# Designing a minibinder against a Shewanella antitoxin-domain protein

The binder covered a largely helical surface of its target, the antitoxin Xre/MbcA/ParS-like toxin-binding domain-containing protein from Shewanella. That surface combined polar and aromatic residues near the N-terminus, a mostly hydrophobic central stretch and a short segment near the C-terminus.

Target sequence: MSTAHTNYQELKNALKCFFSVEEQMYLIPILLSWAGNAEKAMFWFNHQKIPAFGGQTAKLVCENGNQTLFMEYIHSAELGGYA

Starting design, a 94-residue minibinder: MTEEERRELERLVDEFFRAIDEGDQEEQLRAVREIIALLQSLASRNGRPSRDFRRALRLARQIALALEFPDDAEEFQFNPQELIRFLRRILRQQ

Predicted complex (target, then binder):
Amino acid sequence: MSTAHTNYQELKNALKCFFSVEEQMYLIPILLSWAGNAEKAMFWFNHQKIPAFGGQTAKLVCENGNQTLFMEYIHSAELGGYA
Amino acid sequence: MTEEERRELERLVDEFFRAIDEGDQEEQLRAVREIIALLQSLASRNGRPSRDFRRALRLARQIALALEFPDDAEEFQFNPQELIRFLRRILRQQ
Repeated sequence: MSTAHTNYQELKNALKCFFSVEEQMYLIPILLSWAGNAEKAMFWFNHQKIPAFGGQTAKLVCENGNQTLFMEYIHSAELGGYA
Repeated sequence: MTEEERRELERLVDEFFRAIDEGDQEEQLRAVREIIALLQSLASRNGRPSRDFRRALRLARQIALALEFPDDAEEFQFNPQELIRFLRRILRQQ
């Protein structure tokens, strides 16, 4: 298994805790496209503070049970319409 | 969309279609990545892209992922012909 594939599997595993398979099918391609690769997408998810959520990371938003709000943020941001 | 951008998208769709027909997976991935980049650039300028535009971008990203990691492709039940239909519909509306 290549390093790129391993990093992709790690990203999927991290998101399984918070999102259904259907949500992952929507979310993962977006994150990979935005970040450039799975390692960077994982870094963003775990560490990038998001102003729209008061400086919370995506991980913290999800840990607090706000996955619905996070997905709404992603839908609004998907095509360049985010704040 | 400018006329130049429309022609570029048209060219990329034709290249993607040919790559599918020829079974050239490397070229399929290259073409769809360029389609994503062009659609992303257009989306950042349009503010509120059409439904077909949004669906095309989502599907293109899923197809690119499936081409990059084919062992996991079965999780993403994507139809590249559906992407081509959405893109050609977008092009006709110009």

Binder helix 3 lay across the central stretch, around target P29, and the following loop reached the N-terminal region, around target Y8. Binder A43, P49, R54 and L57 gathered around target L79. All structures and outcomes described here come from a computational model and have not been verified by experiment.

Each trial altered the reference, meaning the best design up to that point, and was compared with it. Residues belong to the binder unless identified as the target's.

## Helix 3 and the loop that follows it

Trial 1 made the change R58->K in helix 3, and predicted binding was reduced. The arginine had rested against target Y26, whereas the lysine variant could not be placed reliably on the target. Both residues are positive, so charge alone was apparently insufficient. Arginine's flat guanidinium group may suit an aromatic neighbour better.

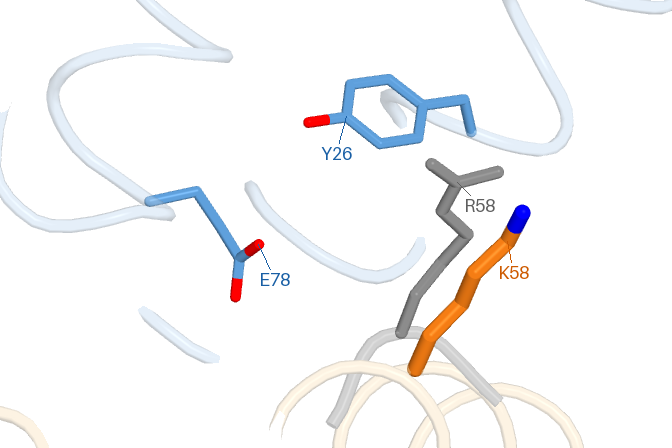
R58->K beside target Y26 and E78, with the old side chain in gray, the new one in orange and target residues in blue. Only one of the repeated predictions is pictured each time, with dashes for its possible hydrogen bonds; the description keeps to bonds found in a majority of the models.

In trial 2, the loop change F69->S weakened the modelled interaction. The phenylalanine had lain against target A4, H5 and Y8, and without it the binder's position became uncertain. A small, polar serine probably could not cover the same surface.

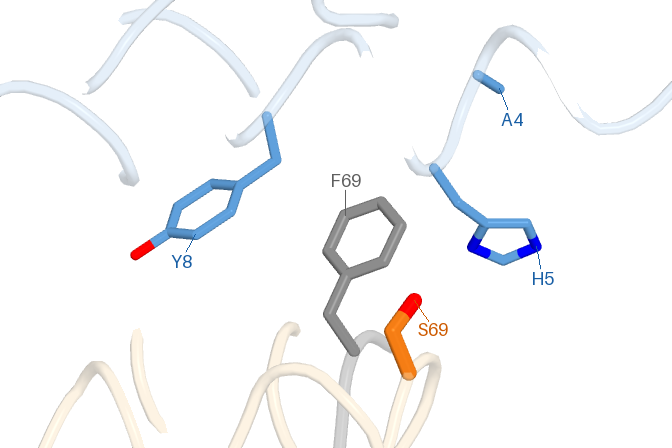
F69->S with target A4, H5 and Y8.

R58->D, in trial 3, was predicted to impair binding. No dependable arrangement of the complex emerged. Aspartate is short and negative, a poor substitute against the ring of target Y26, and nearby target E78 may have repelled it.

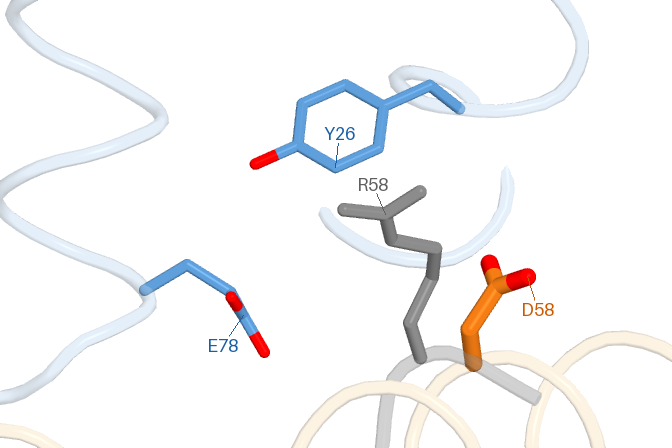
R58->D with target Y26 and E78.

Trial 4 combined R58->E with the loop change E75->R, and the modelled interaction got weaker. The pair replaced the residue touching target Y26 and put a positive charge where E75 had formed a salt bridge with target K12. Either reversal of charge could explain why the model no longer settled on a binding mode.

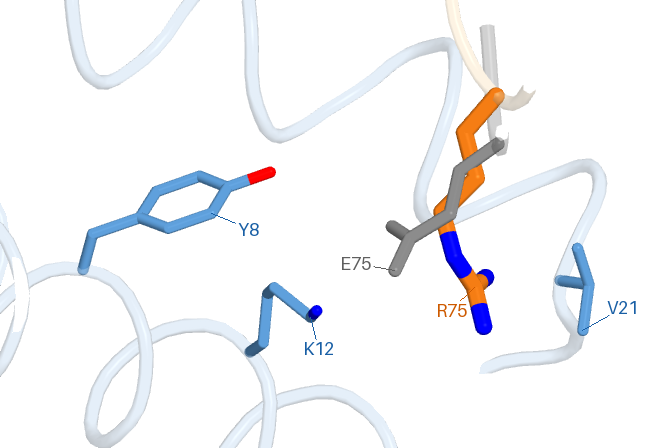
E75->R with target Y8, K12 and V21.

Trial 5 introduced L65->A in helix 3, which was predicted to improve binding. The leucine had contacted target Y8, P29 and L32, while the alanine only grazed L32. Around it, F69 exchanged target H5 for L32, E75 settled against target Y8 and hydrogen-bonded to it, and F76 left target M25. The smaller side chain seems to have given the loop room to seat differently. This design became the reference.

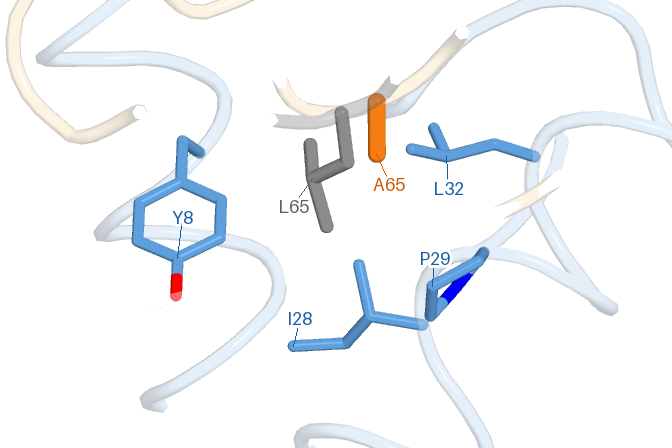
L65->A with target Y8, I28, P29 and L32.

## The loops and helices 2 and 3

Trial 6 paired two loop changes, N46->F and D71->G, and predicted binding fell. Neither residue at position 46 engaged the target steadily, and the glycine lost D71's light touch on target S2 and H5. E75 no longer lay against target Y8, and both it and F76 met target M25. Added flexibility may have shifted the loop, although the changes were not tested apart.

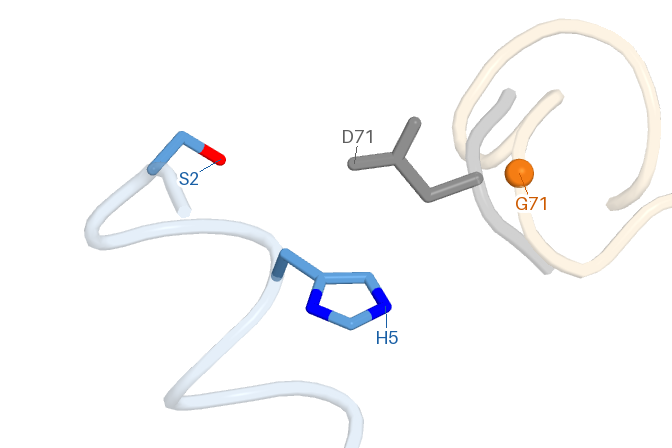
D71->G with target S2 and H5.

With the loop changes G47->P and F69->N, in trial 7, the modelled interaction became much weaker. G47 had made no lasting contact, but F69 had been nestled among target A4, Y8 and L32. A polar amide is ill suited to that site, which could explain the poorly defined complex, though the proline may also have strained its own loop.

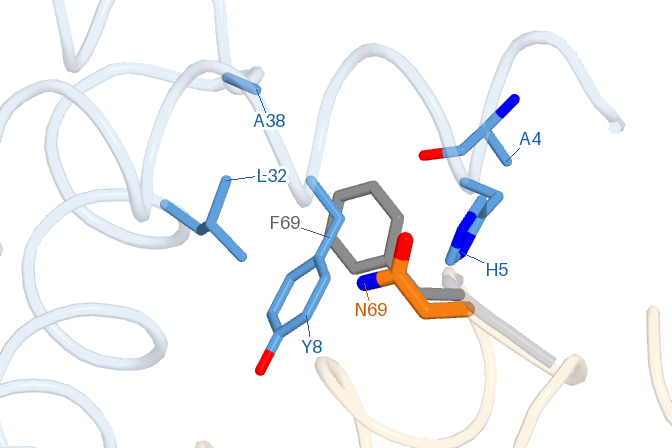
F69->N, overlaid on the earlier design's pose, with target A4, H5, Y8, L32 and A38.

Trial 8 combined A65->L with E75->G and was predicted to diminish binding sharply. Leucine restored the original bulk beside target L32, while glycine removed the hydrogen bond to target Y8 and the salt bridge to target K12. The binder had no reliable placement. Since the starting design had accommodated leucine, losing the acidic side chain probably contributed.

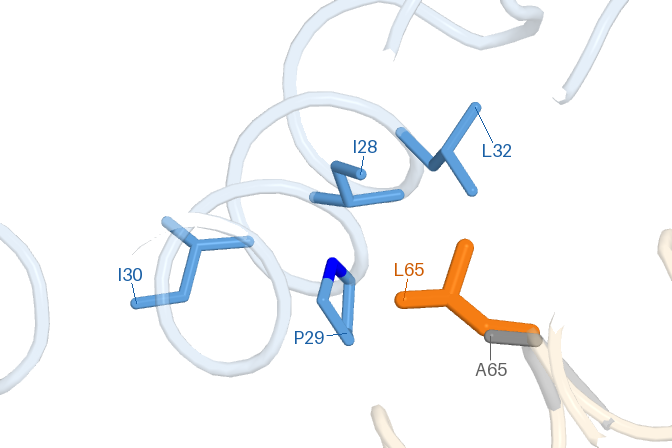
A65->L, overlaid on the earlier design's pose, with target I28, P29, I30 and L32.

P49->G and A65->R were tested together in trial 9, and predicted binding was greatly reduced. The first removed a loop proline that touched target L79, and the second put a long, charged side chain beside hydrophobic target L32. Crowding there is plausible, but the predicted complex was too uncertain to show it.

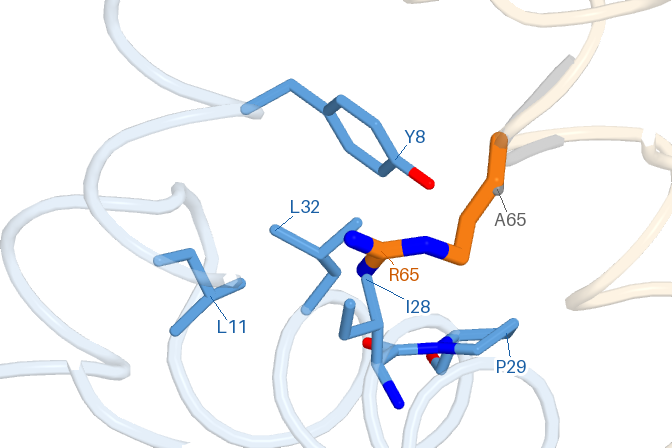
A65->R, overlaid on the earlier design's pose, with target Y8, L11, I28, P29 and L32.

Trial 10 made two changes in helix 2, I36->L and A43->P, which together were predicted to impair binding. Leucine brushed target S33 much as isoleucine had, but proline lost the alanine's contact with target L79. Because proline also tends to disrupt helices, it was the likelier cause.

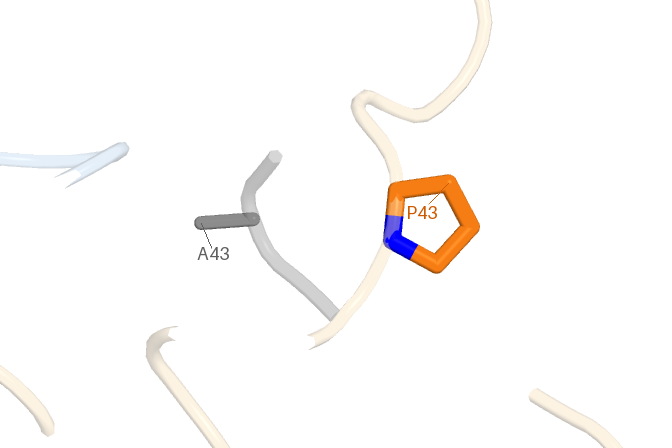
A43->P, with the old binder overlaid on the new pose and no target residue near enough to be drawn.

In trial 11, R58->D and the loop change F76->L left the modelled interaction far weaker. In this reference, R58 formed a salt bridge with target E78, and F76 lay against target Y8, I28 and P29. The variant, which found no clear position, set acid against acid and offered a smaller hydrophobic group in place of the ring. Aspartate had already been unfavourable alone, so the leucine's share was unclear.

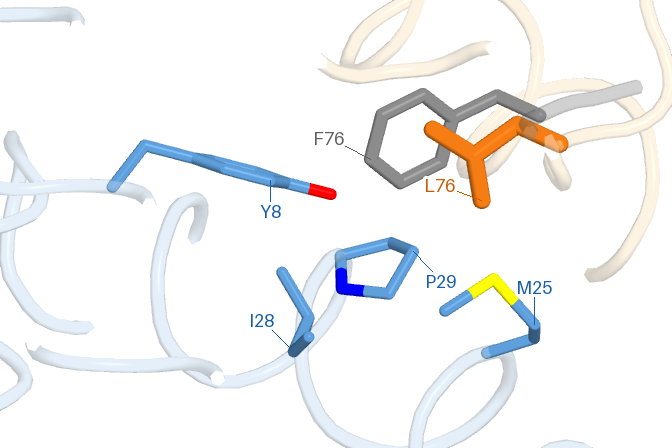
F76->L with target Y8, M25, I28 and P29.

Trial 12 brought together R61->M in helix 3 and F69->V, producing a large drop in predicted binding. R61 had stretched over target P29, I30 and S33 and hydrogen-bonded to the serine, a bond methionine cannot reproduce. Valine is hydrophobic but lacks the reach of F69 toward target A4, Y8 and L32. Either loss might have left the binding mode unresolved.

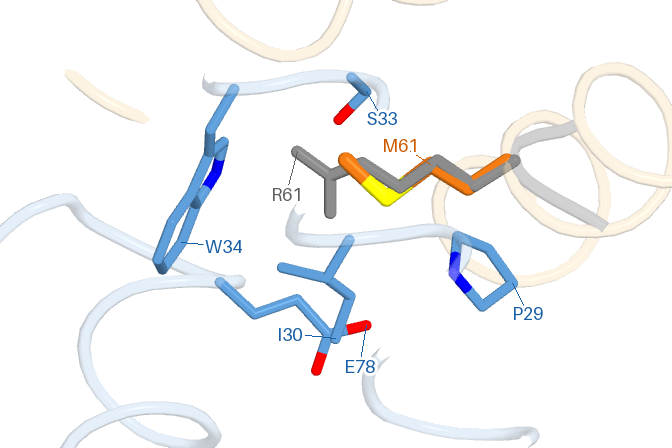
R61->M, overlaid on the earlier design's pose, with target P29, I30, S33, W34 and E78.

P49->G was made alone in trial 13, where it was predicted to diminish binding. Glycine did not maintain the contact with target L79, suggesting that the proline ring supplied useful nonpolar surface and perhaps stiffened the loop. The decline was smaller than in trial 9, implying that A65->R had added a cost there.

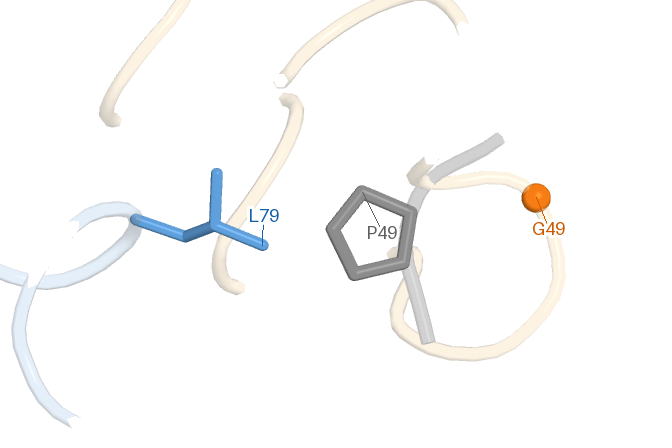
P49->G with target L79.

## Helix 3 and its flanking contacts

Trial 14 combined R58->Y with F69->N, and predicted binding was strongly reduced. The variant gave up both the salt bridge to target E78 and the ring among target A4, Y8 and L32, and it could not be positioned with confidence. Since F69->N had also accompanied the large decline in trial 7, little could be concluded about the tyrosine.

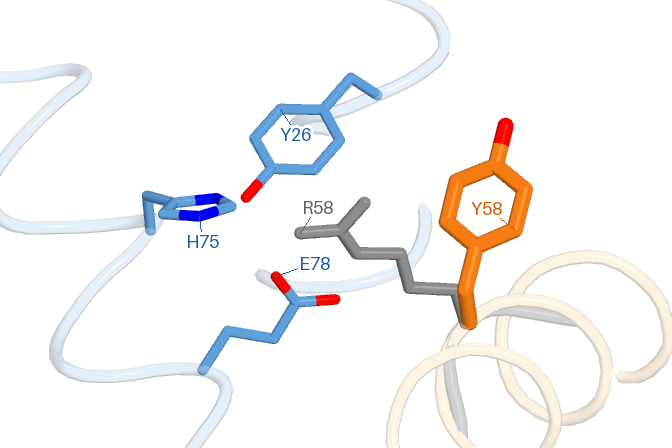
R58->Y, overlaid on the earlier design's pose, with target Y26, H75 and E78.

For A43->L and R58->E, in trial 15, the modelled interaction was weaker. Leucine kept the contact with target L79 and extended to target G80, but glutamate lost the salt bridge to target E78 and found no steady partner. An acid at position 58 probably outweighed any benefit from the extra contact.

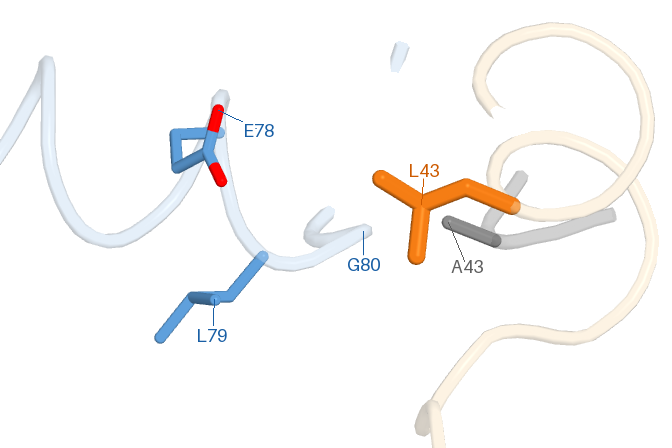
A43->L with target E78, L79 and G80.

Trial 16 changed two residues in helix 3, R58->F and R61->V, and was predicted to impair binding severely. These changes removed the salt bridge from R58 to target E78, along with R61's hydrogen bond to target S33 and its long reach across target P29 and I30. The resulting complex was too ill defined to separate their effects.

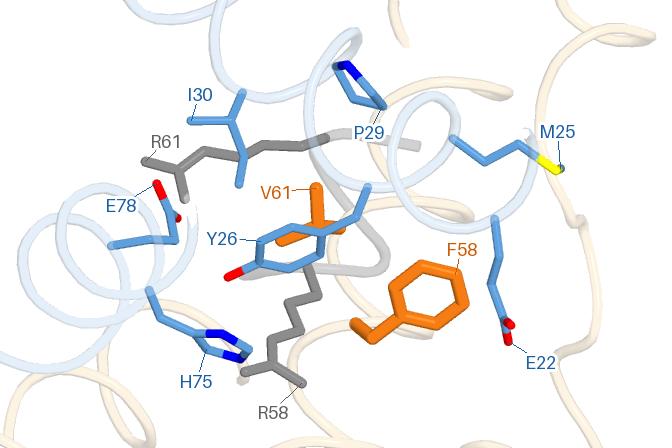
R61->V and R58->F with target residues including Y26, P29, I30 and E78.

Trial 17 paired R58->F with E75->D, and the modelled interaction got stronger. Phenylalanine traded the salt bridge to target E78 for contact with the ring of target Y26. The shorter aspartate still lay against target Y8, hydrogen-bonded to it and paired with target K12. Neither change could be credited alone, but position 58 evidently did not require a positive charge, which pointed to R61->V as the main liability in trial 16. Both changes passed into the new reference.

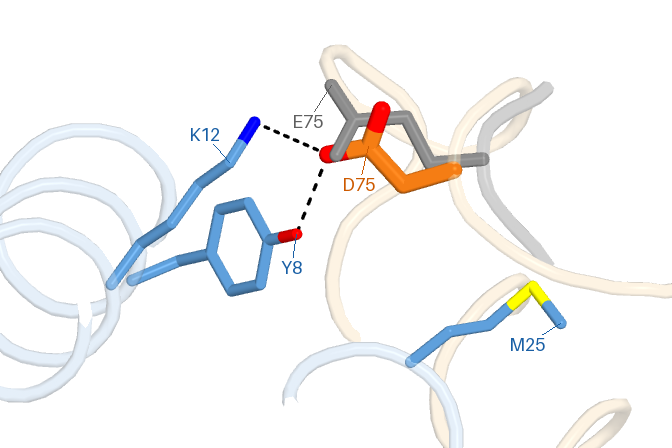
E75->D with target Y8, K12 and M25.

In trial 18, Q62->V in helix 3 and Q93->E in helix 4 were predicted to boost binding. Valine replaced a hydrogen bond to the backbone of target M25 with nonpolar contact against target P29, and F58 additionally reached target I30. Meanwhile, R61 lost a salt bridge to target E78, A65 lost contact with target P29, and D71 with target H5. Position 93 stayed clear of the target, so a better hydrophobic fit around the valine was the more direct explanation, though it was not isolated. This variant became the reference.

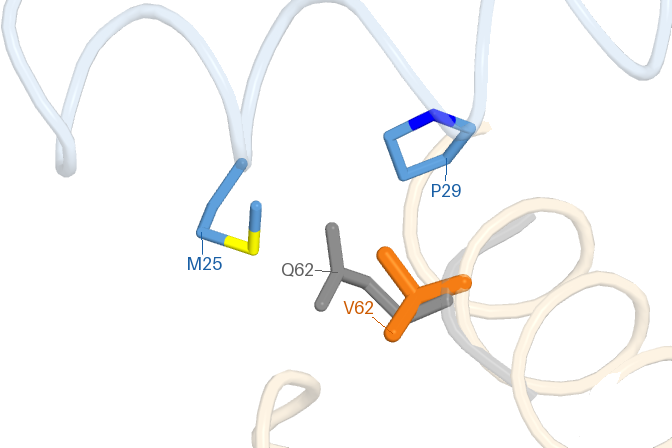
Q62->V with target M25 and P29.

Trial 19 tested F69->N alone, and predicted binding was much reduced. The phenylalanine had been surrounded by target A4, Y8, L32 and A38, and the asparagine variant had no trustworthy placement. As with serine, a smaller polar residue seemed unable to fill this hydrophobic site, which could also account for trials 7 and 14.

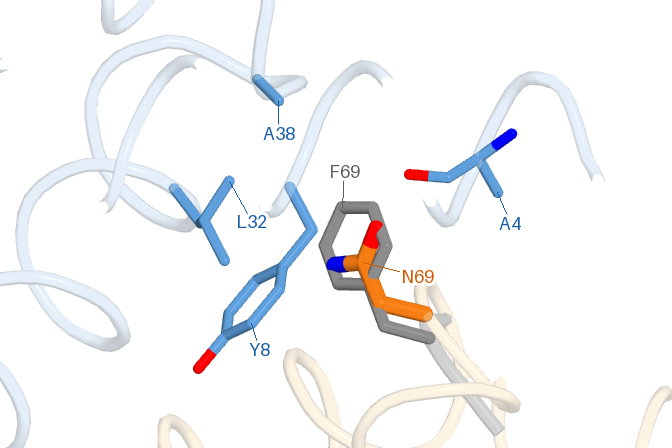
F69->N, overlaid on the earlier design's pose, with target A4, Y8, L32 and A38.

## The interface as a whole

The best design came from trial 18 and carried R58->F, Q62->V, L65->A, E75->D and Q93->E. Its predicted binding was far better than that of the starting design, and its interface was modelled with confidence.

Final sequence: MTEEERRELERLVDEFFRAIDEGDQEEQLRAVREIIALLQSLASRNGRPSRDFRRALFLARVIAAALEFPDDAEDFQFNPQELIRFLRRILREQ

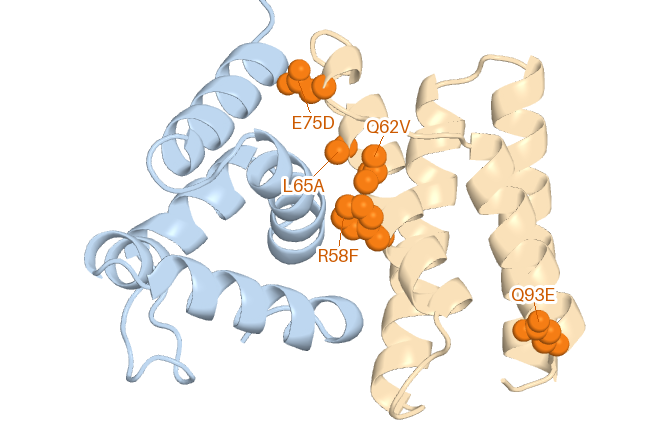
The final complex, with the target in pale blue, the binder in pale orange and side chains that differ from the start as orange spheres.

At the target's N-terminal region, the predictions favoured a large aromatic residue at position 69, against target A4, Y8, L32 and A38, and an acid at 75 serving target Y8 and K12. F76 bridged target Y8, I28 and P29, although it was never changed alone. D72, which hydrogen-bonded to target H5 and Q9, was untested.

Along helix 3, they favoured a small residue at 65 and, on evidence from paired changes, phenylalanine at 58 against target Y26 and I30, arginine at 61 reaching target S33, and valine at 62 against target P29. Around target L79, they supported keeping P49 and an undisturbed helix at A43, alongside the untested R54 and L57.

The predictions argued against small or polar residues at 69, acids or lysine at 58, bulk at 65 and glycine at 49. Less directly, they discouraged proline at 43 and the loss of either the arginine at 61 or the negative charge at 75.